# Shaping a minibinder against an ArnR1-like winged helix domain

A binder that covers both oily and charged side chains has two chemical demands to meet. It must fit the nonpolar surface closely enough to exclude water, and it must compensate any polar group that loses water in the process. The target here, an ArnR1-like winged helix-turn-helix domain-containing protein from Caldisphaera, poses this problem with a largely helical site that mixes phenylalanines and aliphatic residues with lysines and glutamates.

Target sequence: MVILVEQKKNRSRVKIYLDILETIEKEDKARLTRIMYNANIPYDRLLKYIDELKQKEIINEINDGDNRYYILTNKGKEFVKELKKIDSFLRGFGLSL

Starting design, an 85-residue helical minibinder: MDEEFREALEEFIEAFSFLIELAADSGPSFAELLELLVEDMLEKVPRSKHKDSKELRRVLRALLAQLKAIIARLEEEEEEEEEEE

All structures here are computed, and every effect on binding is a prediction drawn from them, not a measurement.

Each step mutates the best design so far, called the template, and only an improvement replaces it. Target residues are labelled as such; all others belong to the binder.

## Step 1: Phe30 to His

Phe30, in the binder's second helix, packs against target Ile58 and Phe79. The predicted effect of histidine on binding, judged against the template, is a reduction.

His30 still reaches target Phe79 but trades Ile58 for Lys56, and Ser26 loses its hydrogen bond to target Lys75. A smaller, more polar ring probably covers this nonpolar patch less well.

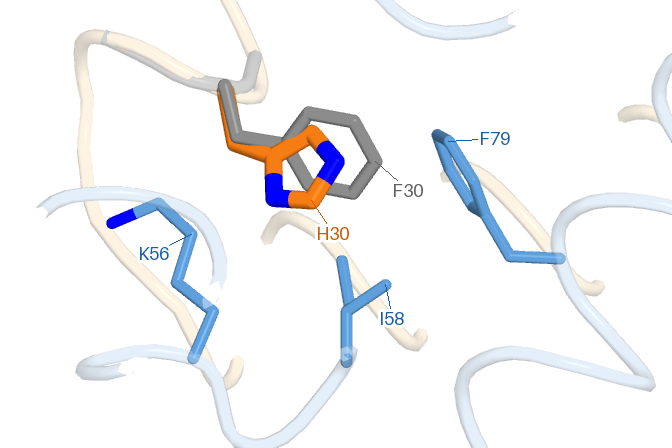
Phe30 to His beside target Lys56, Ile58 and Phe79, with the old binder laid onto the new pose, the old side chain gray, the new one orange and target residues blue. Here and below, any dashes link polar atoms that lie close in one sampled model; the text counts only contacts that most of the models share.

## Step 2: Asp52 to Ser

Asp52, in a loop, only grazes target Phe93. With serine in place, the modelled binder appears to match the template, which is retained.

Ser52 packs against target Phe93, while His50 loses its contact with that ring. The gain and loss may simply cancel.

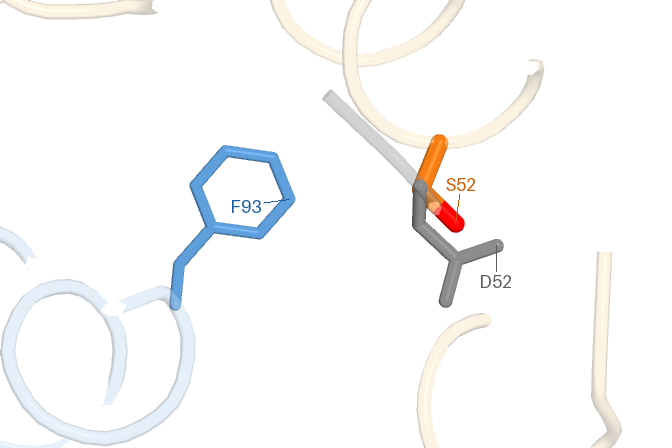
Asp52 to Ser beside target Phe93.

## Step 3: Val45 to His

Val45, in the second helix, makes glancing contact with target Leu95. The histidine variant is predicted to bind less avidly than the template.

His45 cannot be placed with confidence, so the contacts offer no explanation. A bulkier, polar ring may be awkward beside the target's leucine.

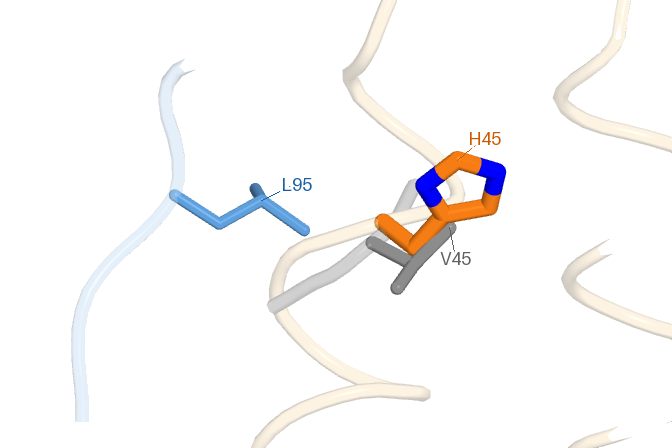
Val45 to His beside target Leu95.

## Step 4: Phe12 to His

Phe12, in the first helix, rests on target Ile86 and Phe89. For the histidine variant, the computed strength of binding shrinks sharply.

The model gives no reliable position for His12. Burying its ring nitrogens against hydrocarbon would cost hydrogen bonds to water, a plausible source of the penalty.

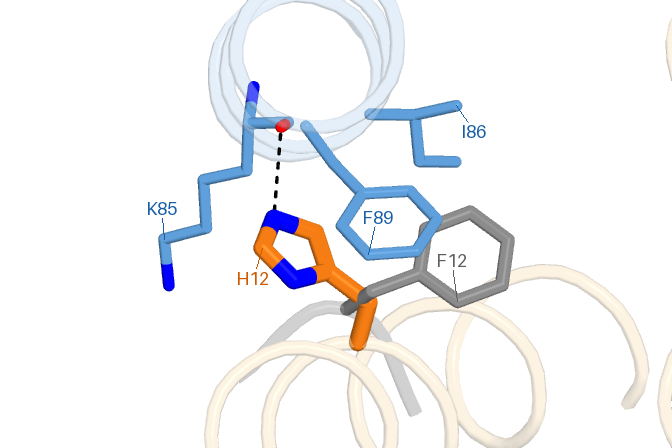
Phe12 to His near target Lys85, Ile86 and Phe89.

## Step 5: Leu9 to Ile

Leu9, in the first helix, just brushes target Phe89. With isoleucine, the binder is expected to hold the target about as firmly as before, so the template stands.

Ile9 settles against target Phe89. Exchanging these nonpolar isomers apparently changes too little to matter.

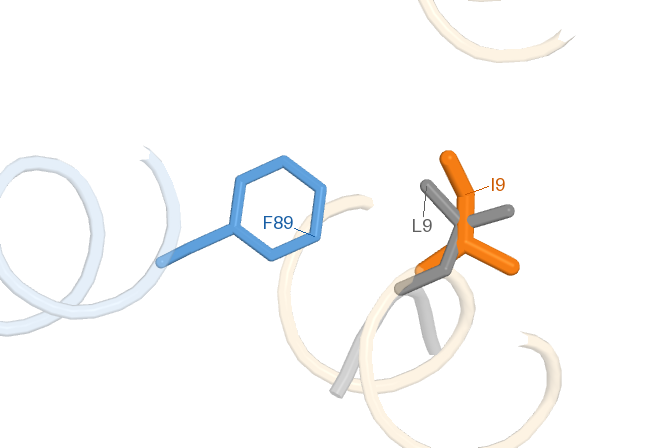
Leu9 to Ile beside target Phe89.

## Step 6: Leu9 to Val and Asp40 to Pro

Both residues are peripheral: Leu9 skims target Phe89, and Asp40, in the second helix, skims target Ser12. The predicted effect of the pair on binding is a large reduction.

Neither new residue has a dependable modelled position. Proline lacks the backbone NH that a helix needs and is the natural suspect, although neither mutation is tested alone.

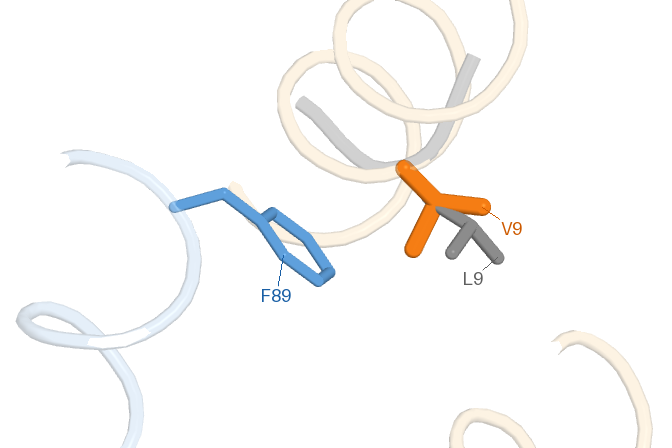
Leu9 to Val beside target Phe89.

## Step 7: Phe30 to Tyr and Asp52 to Ser

Phe30 covers target Ile58 and Phe79, while Asp52 lies at the margin of target Phe93. With both mutations in place, the modelled binder appears to underperform the template.

Tyr30 keeps target Phe79 and reaches Lys75 but leaves Ile58; Ser52 again packs on target Phe93. Because the serine alone is neutral, suspicion falls on the tyrosine in this setting. Like His30, it gives up the isoleucine contact.

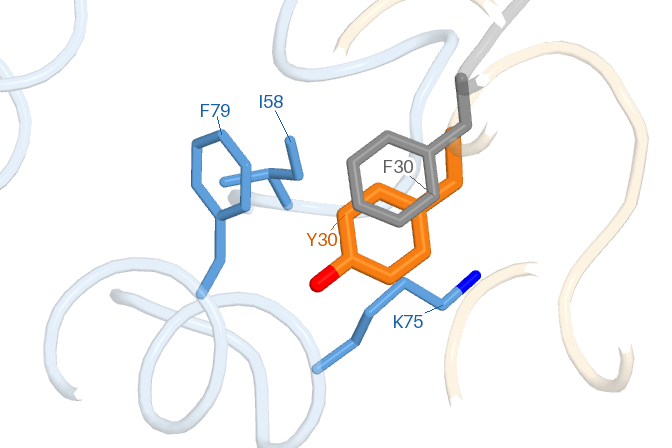
Phe30 to Tyr among target Ile58, Lys75 and Phe79.

## Step 8: Phe5 to Leu

Phe5, early in the first helix, touches target Phe89 and Phe93. The leucine variant is predicted to bind about as well as the template and is not carried forward.

Leu5 retains only the contact with target Phe93. Since Ala8, Phe12 and Leu56 also cover target Phe89, an aromatic ring here may be dispensable.

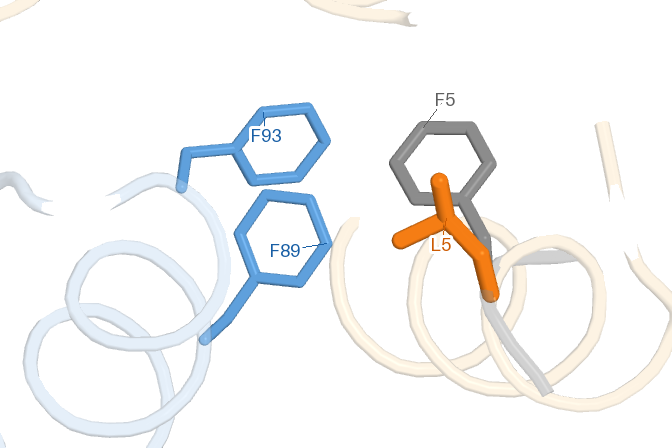
Phe5 to Leu near target Phe89 and Phe93.

## Step 9: Ser26 to Glu

Ser26, in the loop between the first two helices, hydrogen-bonds to target Lys75. For the glutamate variant, the predicted strength of binding shrinks.

Glu26 forms a salt bridge with target Lys75 and packs against target Lys56, so the contacts alone do not explain the loss. An exposed ion pair may fail to repay the cost of partly dehydrating and immobilizing a long, charged side chain.

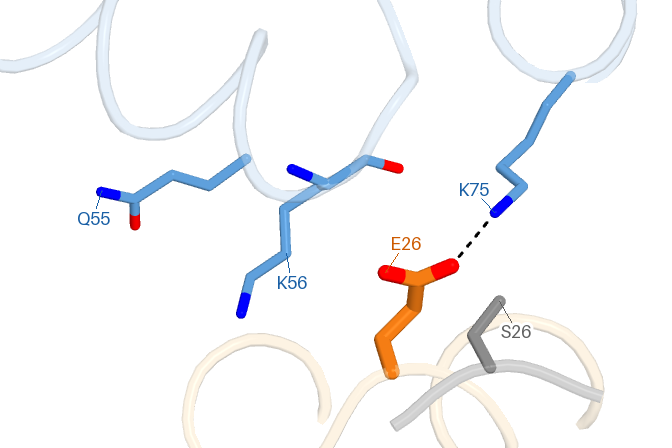
Ser26 to Glu near target Gln55, Lys56 and Lys75.

## Step 10: Phe30 to Ala

This mutation removes the ring that lies against target Ile58 and Phe79. With alanine, the binder is expected to hold the target less firmly.

The placement of Ala30 is uncertain, but a methyl group is presumably too small to cover the patch.

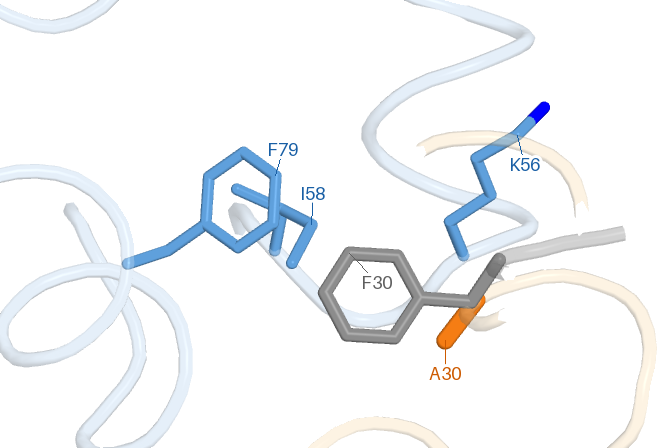
Phe30 to Ala near target Lys56, Ile58 and Phe79.

## Step 11: Gly27 to Asn

Gly27, next to Ser26 in the loop, has no consistent contact with the target. The predicted effect of asparagine on binding is an improvement, and this variant becomes the template.

Asn27 hydrogen-bonds to the backbone of target Gln55, and Ser48 gains packing against target Phe93. Asparagine tolerates many of the turn conformations that glycine adopts, so it probably adds a polar anchor without straining the loop.

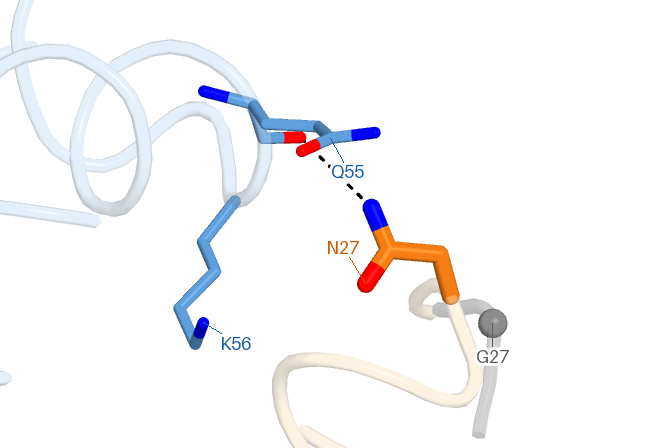
Gly27 to Asn beside target Gln55 and Lys56.

## Step 12: Phe18 to Lys and Phe30 to Tyr

Phe18, in the first helix, lies against target Glu78 and Glu82; Phe30 covers target Ile58 and Phe79. With both mutations in place, the modelled binder appears to outbind the template, and both are carried forward.

Lys18 packs on target Glu82 and forms a salt bridge with it, despite the like charge of target Lys85 nearby. Tyr30 now reaches target Lys75 while keeping both Ile58 and Phe79. Leu19 also gains target Ile86, and Leu22 gains target Glu78.

Lysine seems a better partner than a phenyl ring for an acidic surface, and the tyrosine preserves the contact it lacked in step 7. The credit cannot be divided, however, because the mutations arrive together, on a template that now includes Asn27.

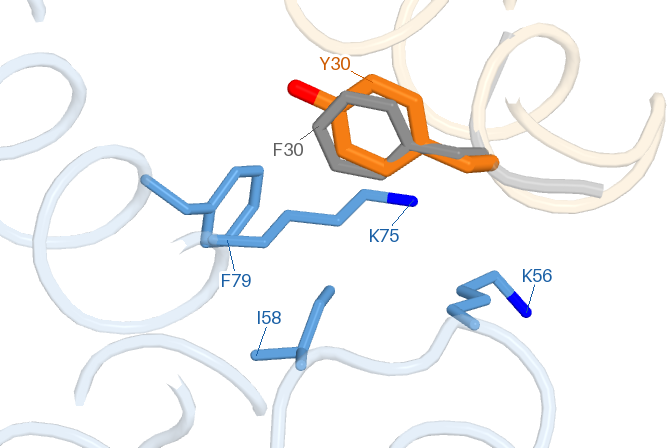
Phe30 to Tyr among target Lys56, Ile58, Lys75 and Phe79.

## Step 13: Lys18 to Gln and Leu19 to Thr

Lys18 pairs with target Glu82, and its neighbor Leu19 packs on target Phe79, Glu82 and Ile86. The double variant is predicted to bind less avidly than the template.

Gln18 makes no lasting contact, Thr19 only grazes target Glu82, and the binder shifts. Glu32 gains a salt bridge to target Lys56, but Phe5 and Ala8 leave target Phe89. The lost charge, the lost nonpolar bulk or both could be responsible.

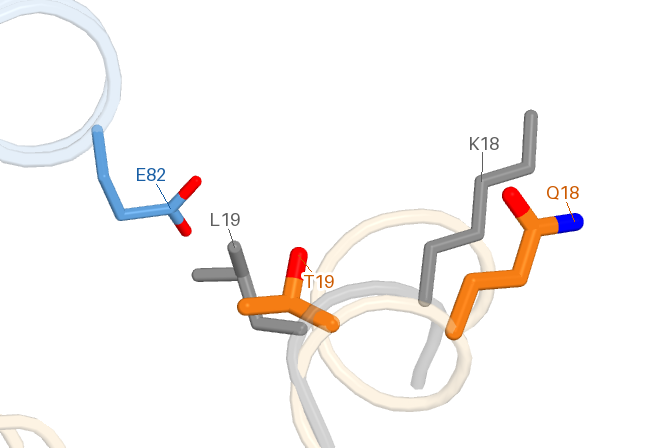
Lys18 to Gln and Leu19 to Thr near target Glu82, with the old binder laid onto the new pose.

## Step 14: Lys44 to Arg and Val45 to Lys

In the second helix, Lys44 packs on target Leu95 and hydrogen-bonds to the backbone of target Ser96 and Leu97. Val45 lightly touches target Phe93 and Leu95. For this variant, the computed strength of binding shrinks greatly.

Arg44 turns to the backbone of target Asn10 and Arg11 and packs on Ser12, while Lys45 finds no steady partner. The Lys18 salt bridge also disappears. Releasing the target's C-terminal tail may be costly, but position 45 could contribute too, given step 3.

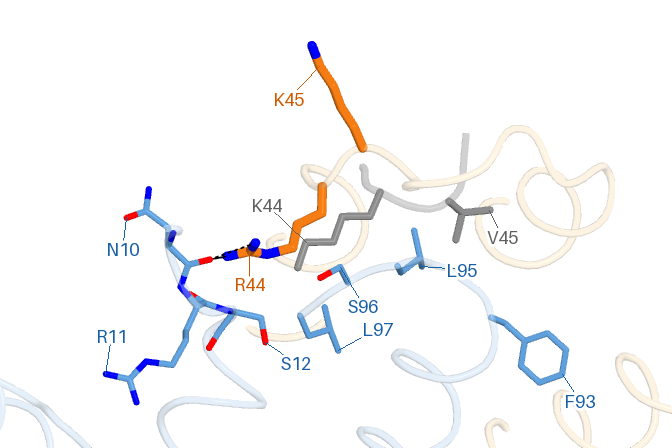
Lys44 to Arg and Val45 to Lys with target Asn10, Arg11, Ser12, Phe93, Leu95, Ser96 and Leu97.

## Step 15: Phe12 to Met and Ala15 to Leu

Phe12 rests on target Ile86 and Phe89; one helical turn away, Ala15 sits against target Glu82 and Lys85. With both mutations, the binder is expected to hold the target far less firmly.

Met12 keeps only target Phe89, while Leu15 contacts target Glu82 and Ile86. Leu37 and Met41 also reach target Ile86, but Phe5 loses target Phe89. Moving bulk along the helix may spoil its fit, though either mutation could dominate.

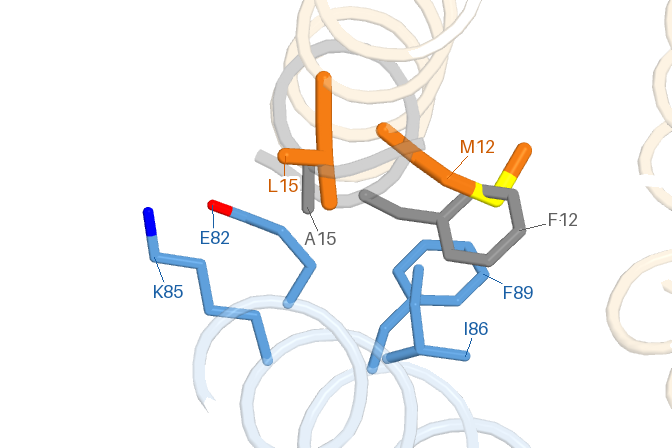
Phe12 to Met and Ala15 to Leu against target Glu82, Lys85, Ile86 and Phe89.

## Step 16: Ala15 to Val

Here Ala15, which packs on target Glu82 and Lys85, changes alone. The predicted effect on binding is a large reduction.

Val15 keeps both contacts and adds target Ile86. Yet Lys18 loses its salt bridge, Leu19 leaves target Ile86, and Phe5 leaves target Phe89. The larger side chain probably wedges the first helix out of its close fit, which new contacts along the second helix do not offset.

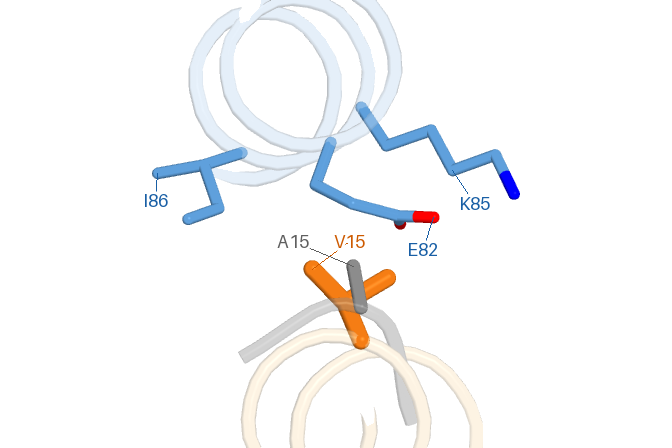
Ala15 to Val against target Glu82, Lys85 and Ile86.

## Step 17: Ala15 to Asn

A polar amide now replaces the methyl group facing target Glu82 and Lys85. With asparagine in place, the modelled binder appears to underperform the template.

Asn15 scarcely meets either residue, and again the Lys18 salt bridge and the contact between Phe5 and target Phe89 are lost. Every larger residue tried here accompanies a decline, suggesting that space matters more than polarity.

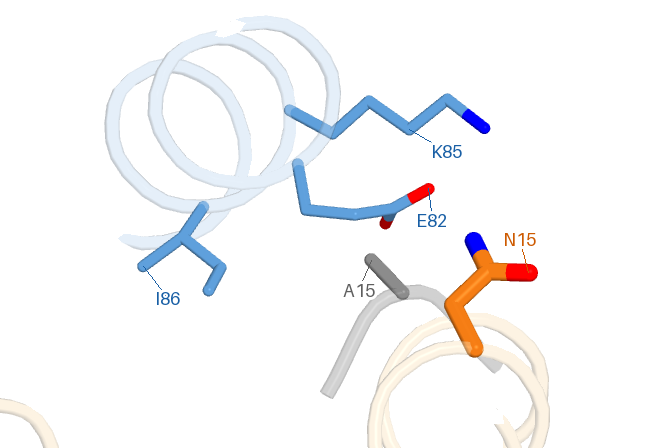
Ala15 to Asn near target Glu82, Lys85 and Ile86.

## Step 18: Leu33 to Gln

Leu33, in the second helix, nestles among target Tyr17, Lys56 and Phe79. The glutamine variant is predicted to bind much less avidly than the template.

Gln33 abandons these partners for target Arg13, and Ser26 loses its hydrogen bond to target Lys75. An amide is likely a poor match for a recess formed by aromatic rings and a lysine's hydrocarbon stem.

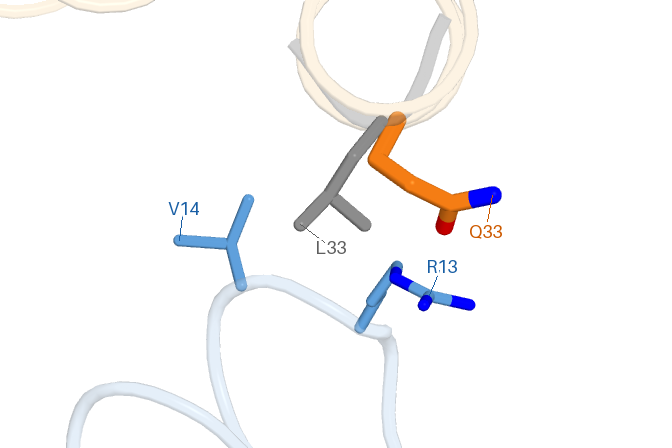
Leu33 to Gln near target Arg13 and Val14, with the old binder laid onto the new pose.

## Step 19: Leu33 to Trp

A large ring system now replaces the leucine that meets target Tyr17, Lys56 and Phe79. For this variant, the computed strength of binding shrinks sharply.

Trp33 retains those partners and adds target Leu53 and Ile58. In the first helix, however, Lys18 loses its salt bridge, Leu19 loses target Ile86, and Leu22 loses target Lys75. The indole seems too large, gaining local contact at the expense of the wider fit.

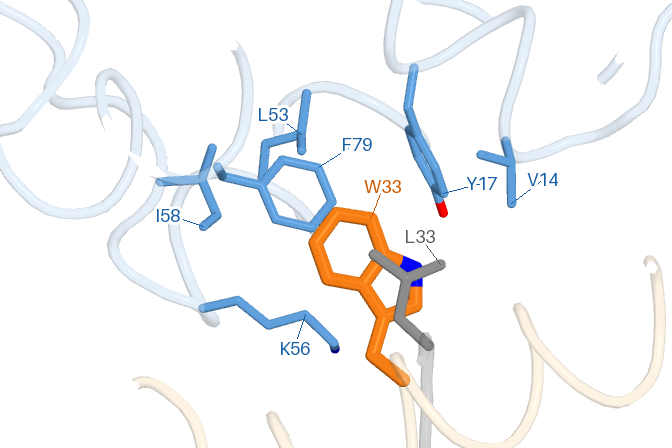
Leu33 to Trp among target Val14, Tyr17, Leu53, Lys56, Ile58 and Phe79.

## The final design

The best design is the template from step 12, carrying Phe18 to Lys, Gly27 to Asn and Phe30 to Tyr. It is predicted to bind far better than the starting design, and its interface is modelled with confidence.

Final sequence: MDEEFREALEEFIEAFSKLIELAADSNPSYAELLELLVEDMLEKVPRSKHKDSKELRRVLRALLAQLKAIIARLEEEEEEEEEEE

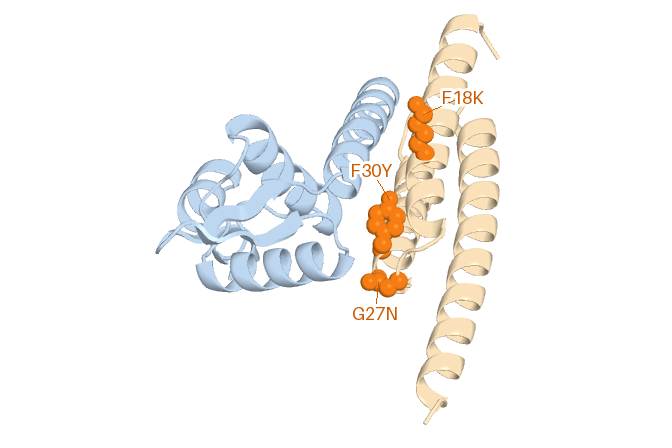
The final complex, with the target pale blue, the binder pale orange and the side chains that differ from the start shown as orange spheres.

## What this target wants

The predictions favor a closely fitted nonpolar core: phenylalanine at binder position 12 against target Ile86 and Phe89, a small alanine at 15, and leucine at 33 against target Tyr17 and Phe79. Position 30 suits a large aromatic ring that covers both target Ile58 and Phe79; tyrosine does so in the final design, but not in every setting. Leu19 extends this core, while positions 5, 9 and 52 tolerate the modest single changes tried.

At the rim, the favored design has Ser26 bonded to target Lys75 and Asn27 to the backbone of target Gln55. It also pairs Lys18 with target Glu82 and Lys44 with the backbone of the target's tail, although neither lysine is tested in isolation.

The predictions argue against polar replacements at 12 and 33, added bulk at 15 and 33, smaller residues at 30, glutamate at 26, histidine at 45 and, tentatively, proline within the second helix. An extra contact appears worthwhile only when the rest of the interface stays seated.